# Swaps in a minibinder against a histidine triad nucleotide-binding protein

The target is a histidine triad nucleotide-binding protein from Actinomycetes.

Target sequence: MTPGGRVRLHRRRRRRHLRVAPVPYDPCYPNTGGTVSADADCLFCKIAGGQIPADVVRESEHTLAFRDISPQAPTHVLVIPREHHRDVASLAAAAPGTLAELVREAAAVAAGEGIEAYRLVFNTGSEAGQSVFHVHGHVLGGRAMTWPPG

Starting binder sequence: SNLEKRFMRLLLDLQEAGAIDLMNRMIKKYQEKAKKAGGEPFSEEAESEIEKEMDKIEEELEELKAQ

Predicted structure:
């Protein structure tokens, strides 16, 4: 029996632990040749850098997993690379190891949620429902999933 | 928290609408208050000021959509 009652490990927010490096940290530096202008406008880069809060459930070396604020299933978590890549094909080409890590982290999210069945969905392009052009895999589960998928 | 959820929802709406200047203005306001809080929870006054800015930005977003 734990005296803490429920809960509430408050591991949601990861404050940026500011050990200032001598060189600029740039989590969104995929293929612009040193330009950082896209970082200022990318919401998910700001989340990965700790500048904007999110309900983080897992972290790994190159990825971050946080809950979707408009969940479409009992489990709805986004897993993103810390580096900026606009879609999953671009990530696969530029950093295949990070994509593999992202897929493993998605499975770990499902395990931590106590679910065996889930979908990992990457939307590519606005007509497929991509509204943020920083790759994110949707981990959806906790209910029966249907066909058609959309 | 409810404040964080509302803040993130608004940022997503602004990004979807292409209202990048409004999004950056909202982020700047939030970051200024977070810096003053120094890692502590926001005071009631700081939360109120953030909510007032969100209200103003939501109004500006609706005006942009009406164009």
């Amino acid at each position: 029996m734990t005296p803490g009652g429920r809960v509430r490990l408050h591991r949601r927010r990861r404050r940026r632990h500011l050990r200032v490096a001598p060189v600029p940290y740039d989590p969104c530096y995929p293929n612009t040749g040193g330009t950082v202008s896209a970082d200022a406008d990318c919401l998910f880069c700001k989340i990965a850098g700790g500048q904007i809060p999110a309900d983080v459930v897992r972290e790994s070396e190159h990825t971050l997993a946080f809950r979707d604020i408009s969940p479409q299933a009992p489990t709805h978590v986004l897993v993103i690379p810390r580096e900026h890549h606009r879609d999953v094909a671009s990530l696969a080409a530029a950093a295949p190891g990070t994509l593999a890590e992202l897929v493993r982290e998605a499975a770990a999210v499902a395990a931590g949620e106590g679910i065996e069945a889930y979908r990992l969905v990457f939307n590519t392009g606005s007509e497929a429902g991509q509204s943020v052009f920083h790759v994110h895999g949707h981990v959806l589960g906790g209910r029966a999933m249907t066909w058609p998928p959309g | 928290s409810n404040l964080e959820k509302r803040f993130m929802r608004l940022l997503l709406d602004l990004q979807e609408a292409g209202a990048i200047d409004l999004m950056n203005r909202m982020i700047k306001k939030y970051q200024e208050k977070a810096k003053k809080a120094g890692g502590e929870p926001f005071s009631e006054e700081a939360e109120s000021e953030i909510e007032k800015e969100m209200d103003k930005i939501e109004e500006e977003l609706e005006e942009l959509k009406a164009q």

All structures and effects of swaps described here are computed predictions, not measurements.

## Step 1: E4Q/Q15M

E4Q/Q15M is predicted to leave the binder holding the target less tightly. In the starting binder's first helix, E4 rests against target P53, while Q15 hydrogen-bonds to the backbone of target L43 and touches target V132. Methionine cannot donate that bond, a plausible cause, but the variant cannot be placed reliably and neither swap is tested alone. The starting design stays.

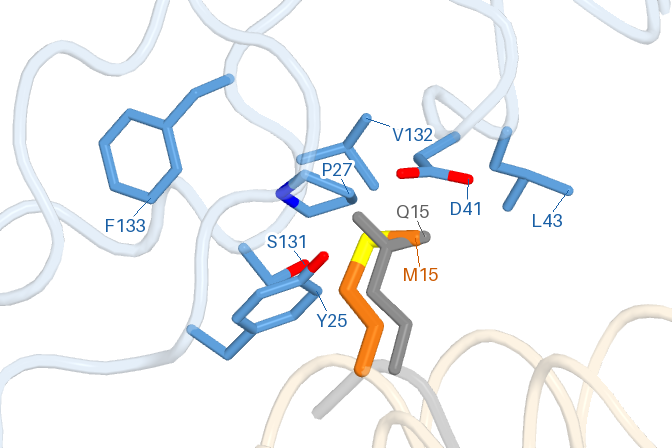
Q15M, with the old side chain in gray, the new one in orange and target residues, including L43 and V132, in blue. Dashes in these pictures mark polar contacts in a single prediction; the description keeps to bonds found in a majority of the models.

## Step 2: E4V/G39W

Modeling suggests that with E4V/G39W the binder roughly retains its affinity. Valine only grazes target P53, and binder loop position 39 makes no lasting contact as glycine or tryptophan. The binder shifts: its N24 loses a hydrogen bond to target D41 and its Q31 gains one to the backbone of target Q51, perhaps an even trade. Neither swap is kept.

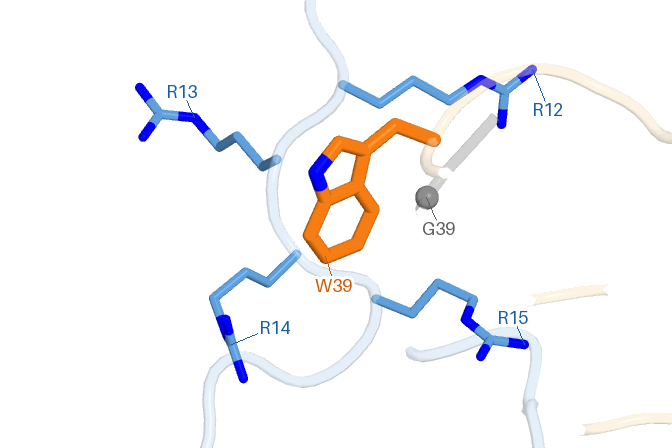
G39W, shown with target residues R12 through R15.

## Step 3: N24Y/Y30E

N24Y/Y30E shows a large loss in predicted affinity. In the binder's second helix, N24 hydrogen-bonds to target D41 and Y30 lies against target P53. The swaps replace a compact amide with a bulky ring, and a ring suited to proline with a charge. Either could explain why the variant finds no dependable placement. Both are dropped.

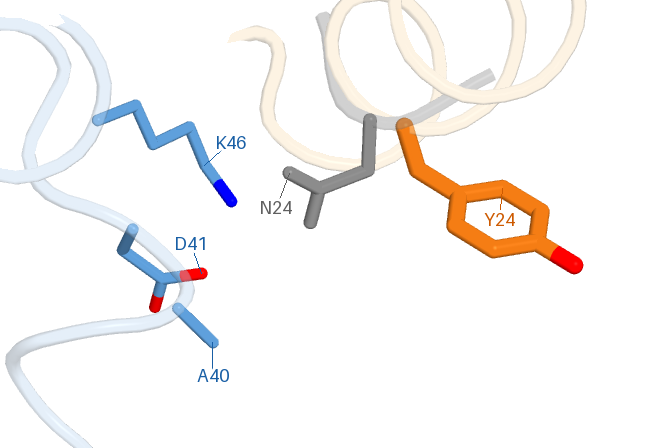
N24Y laid onto the earlier design's pose, with target A40, D41 and K46.

## Step 4: F7E/Q31L

F7E/Q31L is expected to leave the binder far more weakly bound. Binder F7 covers target I52, and binder Q31 just reaches target Q51. A carboxylate facing isoleucine is probably costly, and leucine gives up glutamine's ability to hydrogen-bond, but the variant's position is too uncertain to show either effect. The starting design remains the best design so far.

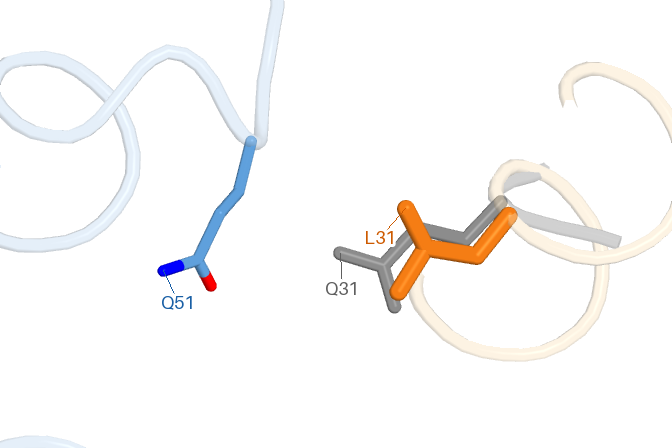
Q31L laid onto the earlier design's pose, with target Q51.

## Step 5: M8L/I27A/Q31L

Modeling suggests that M8L/I27A/Q31L costs the binder affinity. Before the swaps, binder M8 sits among the hydrophobic target residues L43, I47, I52 and I69, and binder I27 meets target K46 and I52. Both side chains get shorter, while position 31 loses its polar group beside target Q51. No reliable complex emerges to separate these effects, and the swaps are set aside.

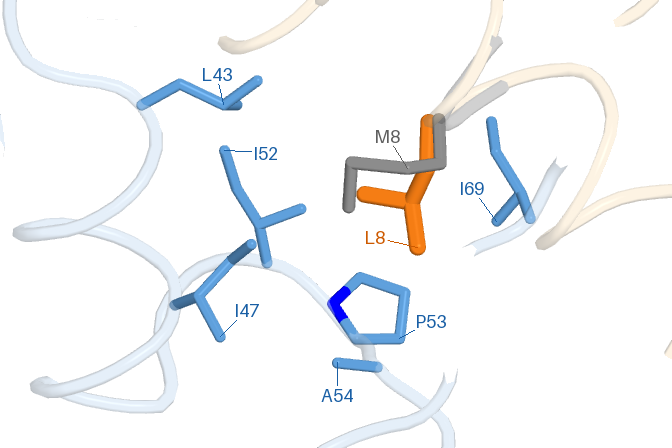
M8L laid onto the earlier design's pose, with target residues including L43, I47, I52 and I69.

## Step 6: E4T/E16D

For E4T/E16D, the computed result is a loss in affinity. The variant has no well-defined placement. Binder E16 originally hydrogen-bonds to target S131, and aspartate, one carbon shorter, may not reach. Threonine at binder position 4 may also cover less of target P53. Neither swap is kept.

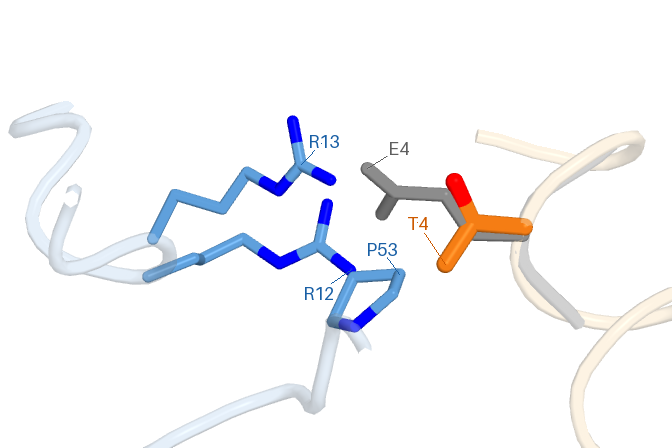
E4T laid onto the earlier design's pose, with target R12, R13 and P53.

## Step 7: E4M/R9K/E16K

E4M/R9K/E16K is predicted to leave binding about as tight as before. Binder M4 still meets target P53. Binder K9 loses the arginine's hydrogen bond to target S70 and only brushes target I69, while binder K16 touches target S131 without bonding to it. As the binder shifts, it loses contacts with target I47, I69 and D41, but its Q31 bonds to the backbone of target Q51. The original hydrogen bonds at positions 9 and 16 thus seem dispensable here. The starting design stays.

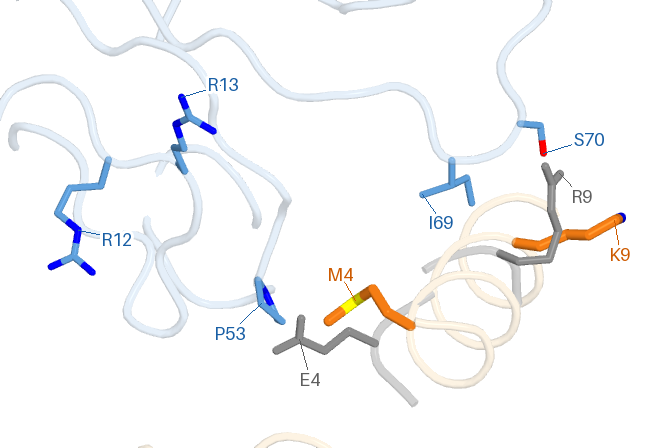
E4M and R9K, with target R12, R13, P53, I69 and S70.

## Step 8: F7L/L11A

Modeling suggests that with F7L/L11A the binder gains a great deal of affinity. Both swaps shrink hydrophobic side chains, one turn apart on the first helix. Binder position 7 moves from target I52 to P53, and position 11 keeps target L43 but leaves I52. The binder resettles, with its K5 replacing its R9 and L12 against target I69 and its M8 leaving target L43.

The contacts alone do not explain so large a gain. Less bulk may let the helix sit more comfortably over the target's hydrophobic patch, though neither swap can be credited separately. This becomes the best design so far.

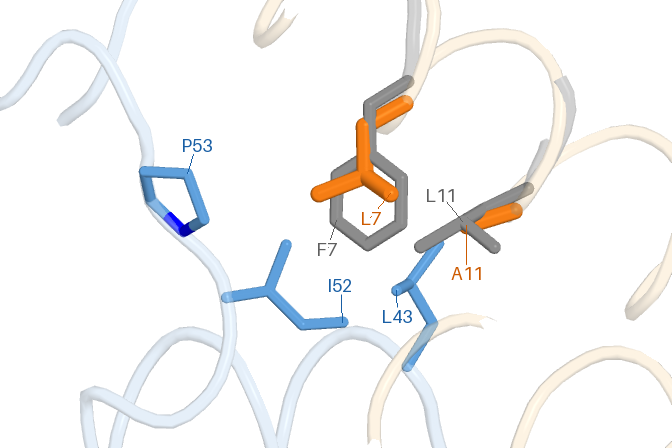
F7L and L11A, with target L43, I52 and P53.

## Step 9: K5I/E16D/Q31R

K5I/E16D/Q31R brings a steep loss in predicted affinity. Binder K5, E16 and Q31 touch target I69, S131 and Q51 respectively, and the variant cannot be positioned with confidence. E16D and replacements of Q31 both appear in earlier losses, which casts suspicion on them without clearing K5I. The F7L/L11A design stays.

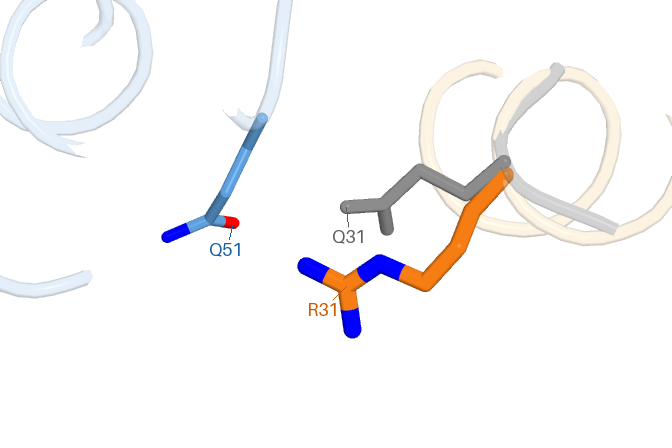
Q31R laid onto the earlier design's pose, with target Q51.

## Step 10: M23F/Y30G

M23F/Y30G is expected to leave the binder attached far less tightly. Binder M23 lies against target L43, where a rigid ring may fit poorly. Glycine at position 30 removes the side chain covering target P53 and tends to destabilize helices. With no trustworthy complex, both explanations remain open, and the swaps are discarded.

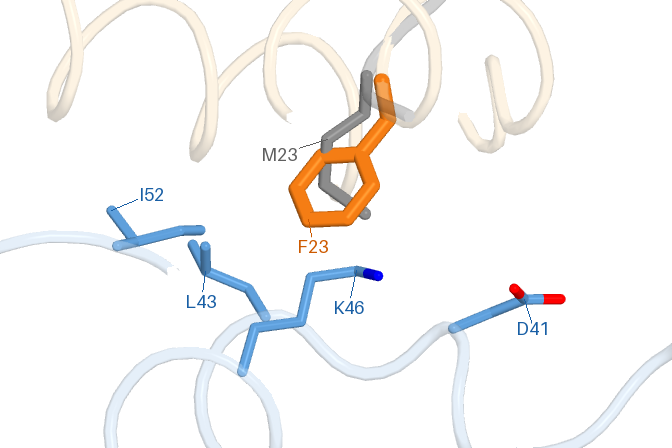
M23F laid onto the earlier design's pose, with target D41, L43, K46 and I52.

## Step 11: L7Y/L12F

Modeling suggests that the binder loses affinity with L7Y/L12F. Binder Y7 keeps target P53, adds I52 and hydrogen-bonds to the backbone of Q51. Binder F12 keeps target L43 and adds V132. However, the binder moves: its K5 leaves target I69, its M8 leaves target I47, and its A11 trades target L43 for I52. The rings may win local contacts at the expense of the helix's overall fit. Neither is kept.

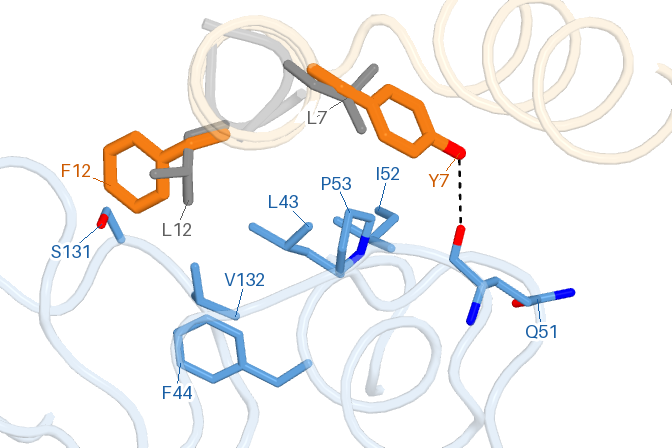
L7Y and L12F, with target residues including L43, Q51, I52, P53 and V132.

## Step 12: R9W/Y30L

R9W/Y30L gives a large computed loss in affinity. Binder W9 lies against target I69 and S70, where arginine only grazes I69, but binder L30 merely skims target Q51 and P53. In the shifted complex, binder E4 bonds to the backbone of target D55, while binder K5, E16 and N24 lose their links to target I69, S131 and D41. Losing the tyrosine's broad contact with proline is a likely contributor, consistent with steps 3 and 10. Both swaps are dropped.

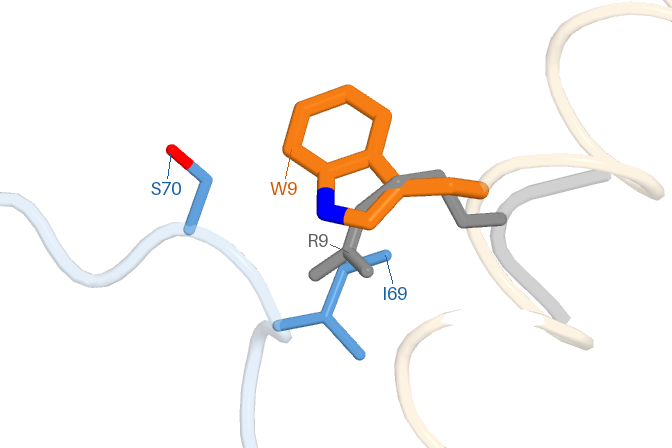
R9W with target I69 and S70, the old binder laid onto the new pose.

## Step 13: L7A/N24L

L7A/N24L is predicted to leave binding much weaker. No convincing placement is found. Alanine offers target P53 less surface than binder L7 does, and leucine cannot make binder N24's hydrogen bonds to target D41 and K46. Position 7 may have a minimum useful size, position 24 may need polarity, or both. The best design so far is unchanged.

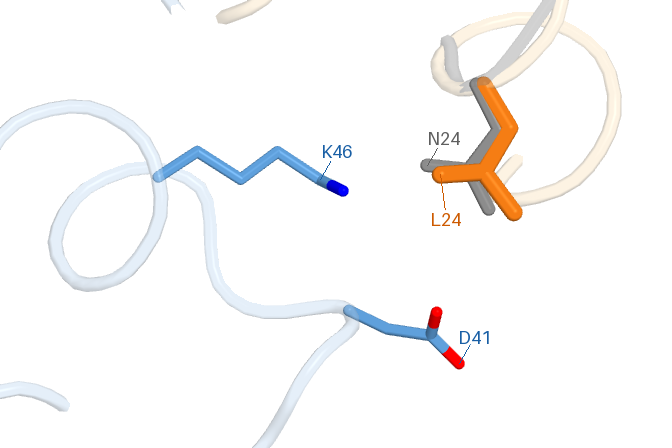
N24L laid onto the earlier design's pose, with target D41 and K46.

## Step 14: L7Y/I27R/Y30D

Modeling suggests that with L7Y/I27R/Y30D the binder's affinity falls sharply. The variant's position is unresolved, but the old contacts suggest reasons. Arginine puts a positive charge where binder I27 meets target K46 and I52, aspartate replaces the ring against target P53, and tyrosine restores bulk at binder position 7. None is carried forward.

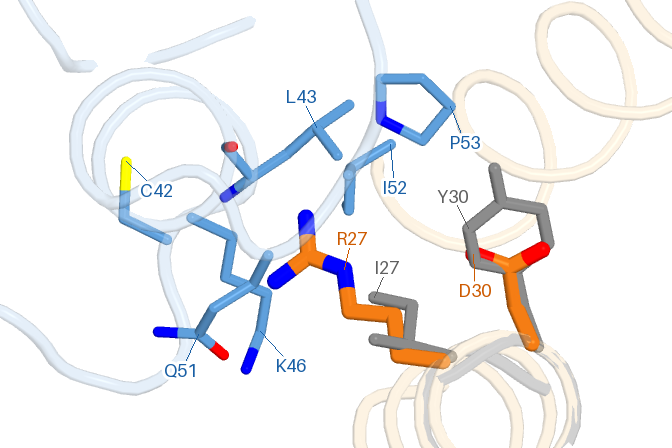
I27R and Y30D laid onto the earlier design's pose, with target residues including K46, I52 and P53.

## Step 15: L7M/I27A

L7M/I27A shows a gain in predicted affinity. Binder M7 keeps the contact with target P53, and position 27 moves from target K46 and I52 to Q51 and I52. As the binder shifts, its Y30 reaches target Q51 and its D21 forms a salt bridge with target R19, although its E16 leaves target S131 and its N24 loses the bond to target D41.

Alanine may leave more room for target I52. Since I27A is also part of the loss in step 5, any benefit seems to depend on the accompanying residues. Both swaps enter the best design so far.

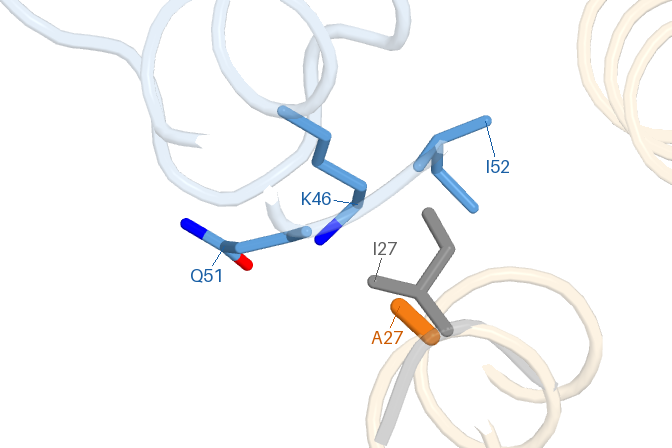
I27A with target K46, Q51 and I52, the old binder laid onto the new pose.

## Step 16: M8L/D13E

M8L/D13E is expected to leave the binder holding the target more tightly. Binder L8 touches target I47, A54 and I69, just as methionine does, and position 13 has no lasting contact either way. A shift removes the links from binder R9, A11 and D21 to target S70, L43 and R19, so the contacts do not account for the gain. Leucine's lower flexibility or glutamate's stronger preference for helices might help. Both swaps are kept, although M8L also belongs to the losing combination in step 5.

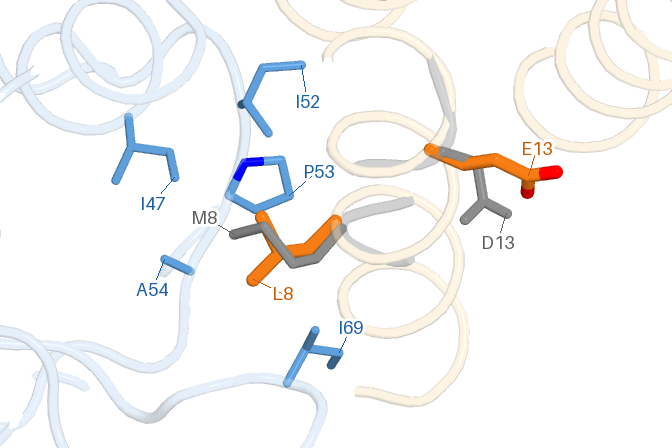
M8L and D13E with target I47, I52, P53, A54 and I69, the old binder laid onto the new pose.

## Step 17: M7L/I20V/A34L

Modeling suggests that the binder gains affinity with M7L/I20V/A34L. The binder shifts again, and its restored L7 touches target I52 as well as P53. On the second helix, V20 preserves the contact with target D41, and L34 just reaches target G50, where alanine makes no steady contact. A closer hydrophobic fit at position 7 is plausible, but no swap is isolated. All three are kept.

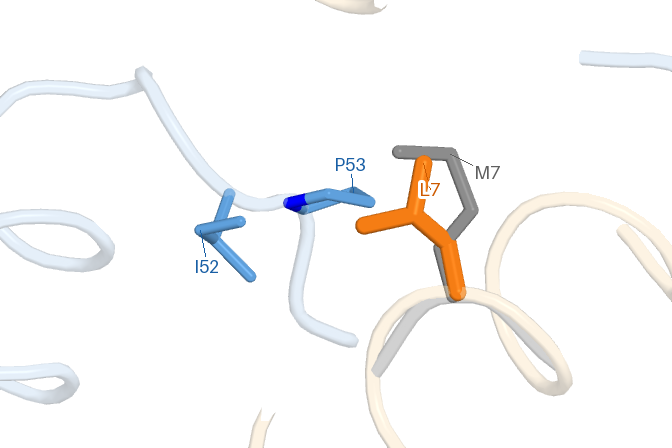
M7L with target I52 and P53, the old binder laid onto the new pose.

## The final design: F7L/M8L/L11A/D13E/I20V/I27A/A34L

The design from step 17 is the best overall, with a confidently modelled interface and far higher predicted affinity than the start.

Final binder sequence: SNLEKRLLRLALELQEAGAVDLMNRMAKKYQEKLKKAGGEPFSEEAESEIEKEMDKIEEELEELKAQ

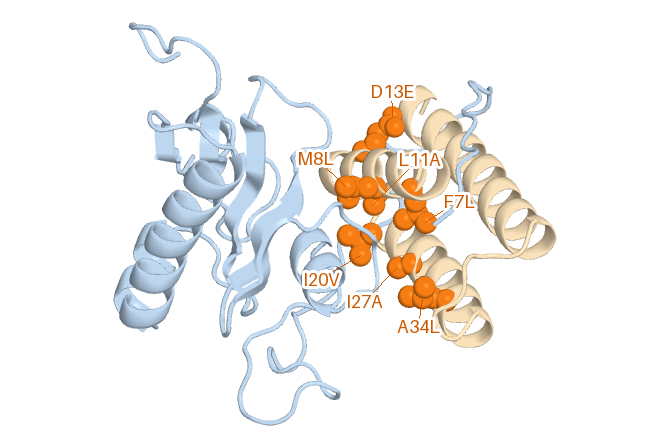
The whole final complex, with the target in pale blue, the binder in pale orange and side chains that differ from the start as orange spheres.

## What this target wants from a binder

The predictions favor two helices presenting modestly sized hydrophobic side chains to target L43, I52, P53 and I69. On the binder, that means leucine at 7 against target I52 and P53, leucine at 8 against target A54 and I69, and alanines at 11 and 27 around target I52. Binder L12 and M23 cover target L43, and binder Y30 lays its ring against target Q51 and P53.

Around this core, the favored designs retain polar residues: binder Q15 for the backbone of target L43, binder N24 for target D41 and K46, and binder Q31 beside target Q51. Every variant replacing one of these loses predicted affinity, although the bond from binder N24 to target D41 can lapse without an overall penalty. Binder positions 4, 9 and 16 appear more tolerant, accepting other long, flexible side chains.

The predictions argue most strongly against replacing binder Y30 or N24. They also disfavor charge at 7 or 27, an aromatic ring or alanine at 7, and aspartate at 16. Because every step combines swaps, these preferences are inferences, but together they favor a compact hydrophobic face edged with hydrogen bonds over bulky side chains that add local contacts.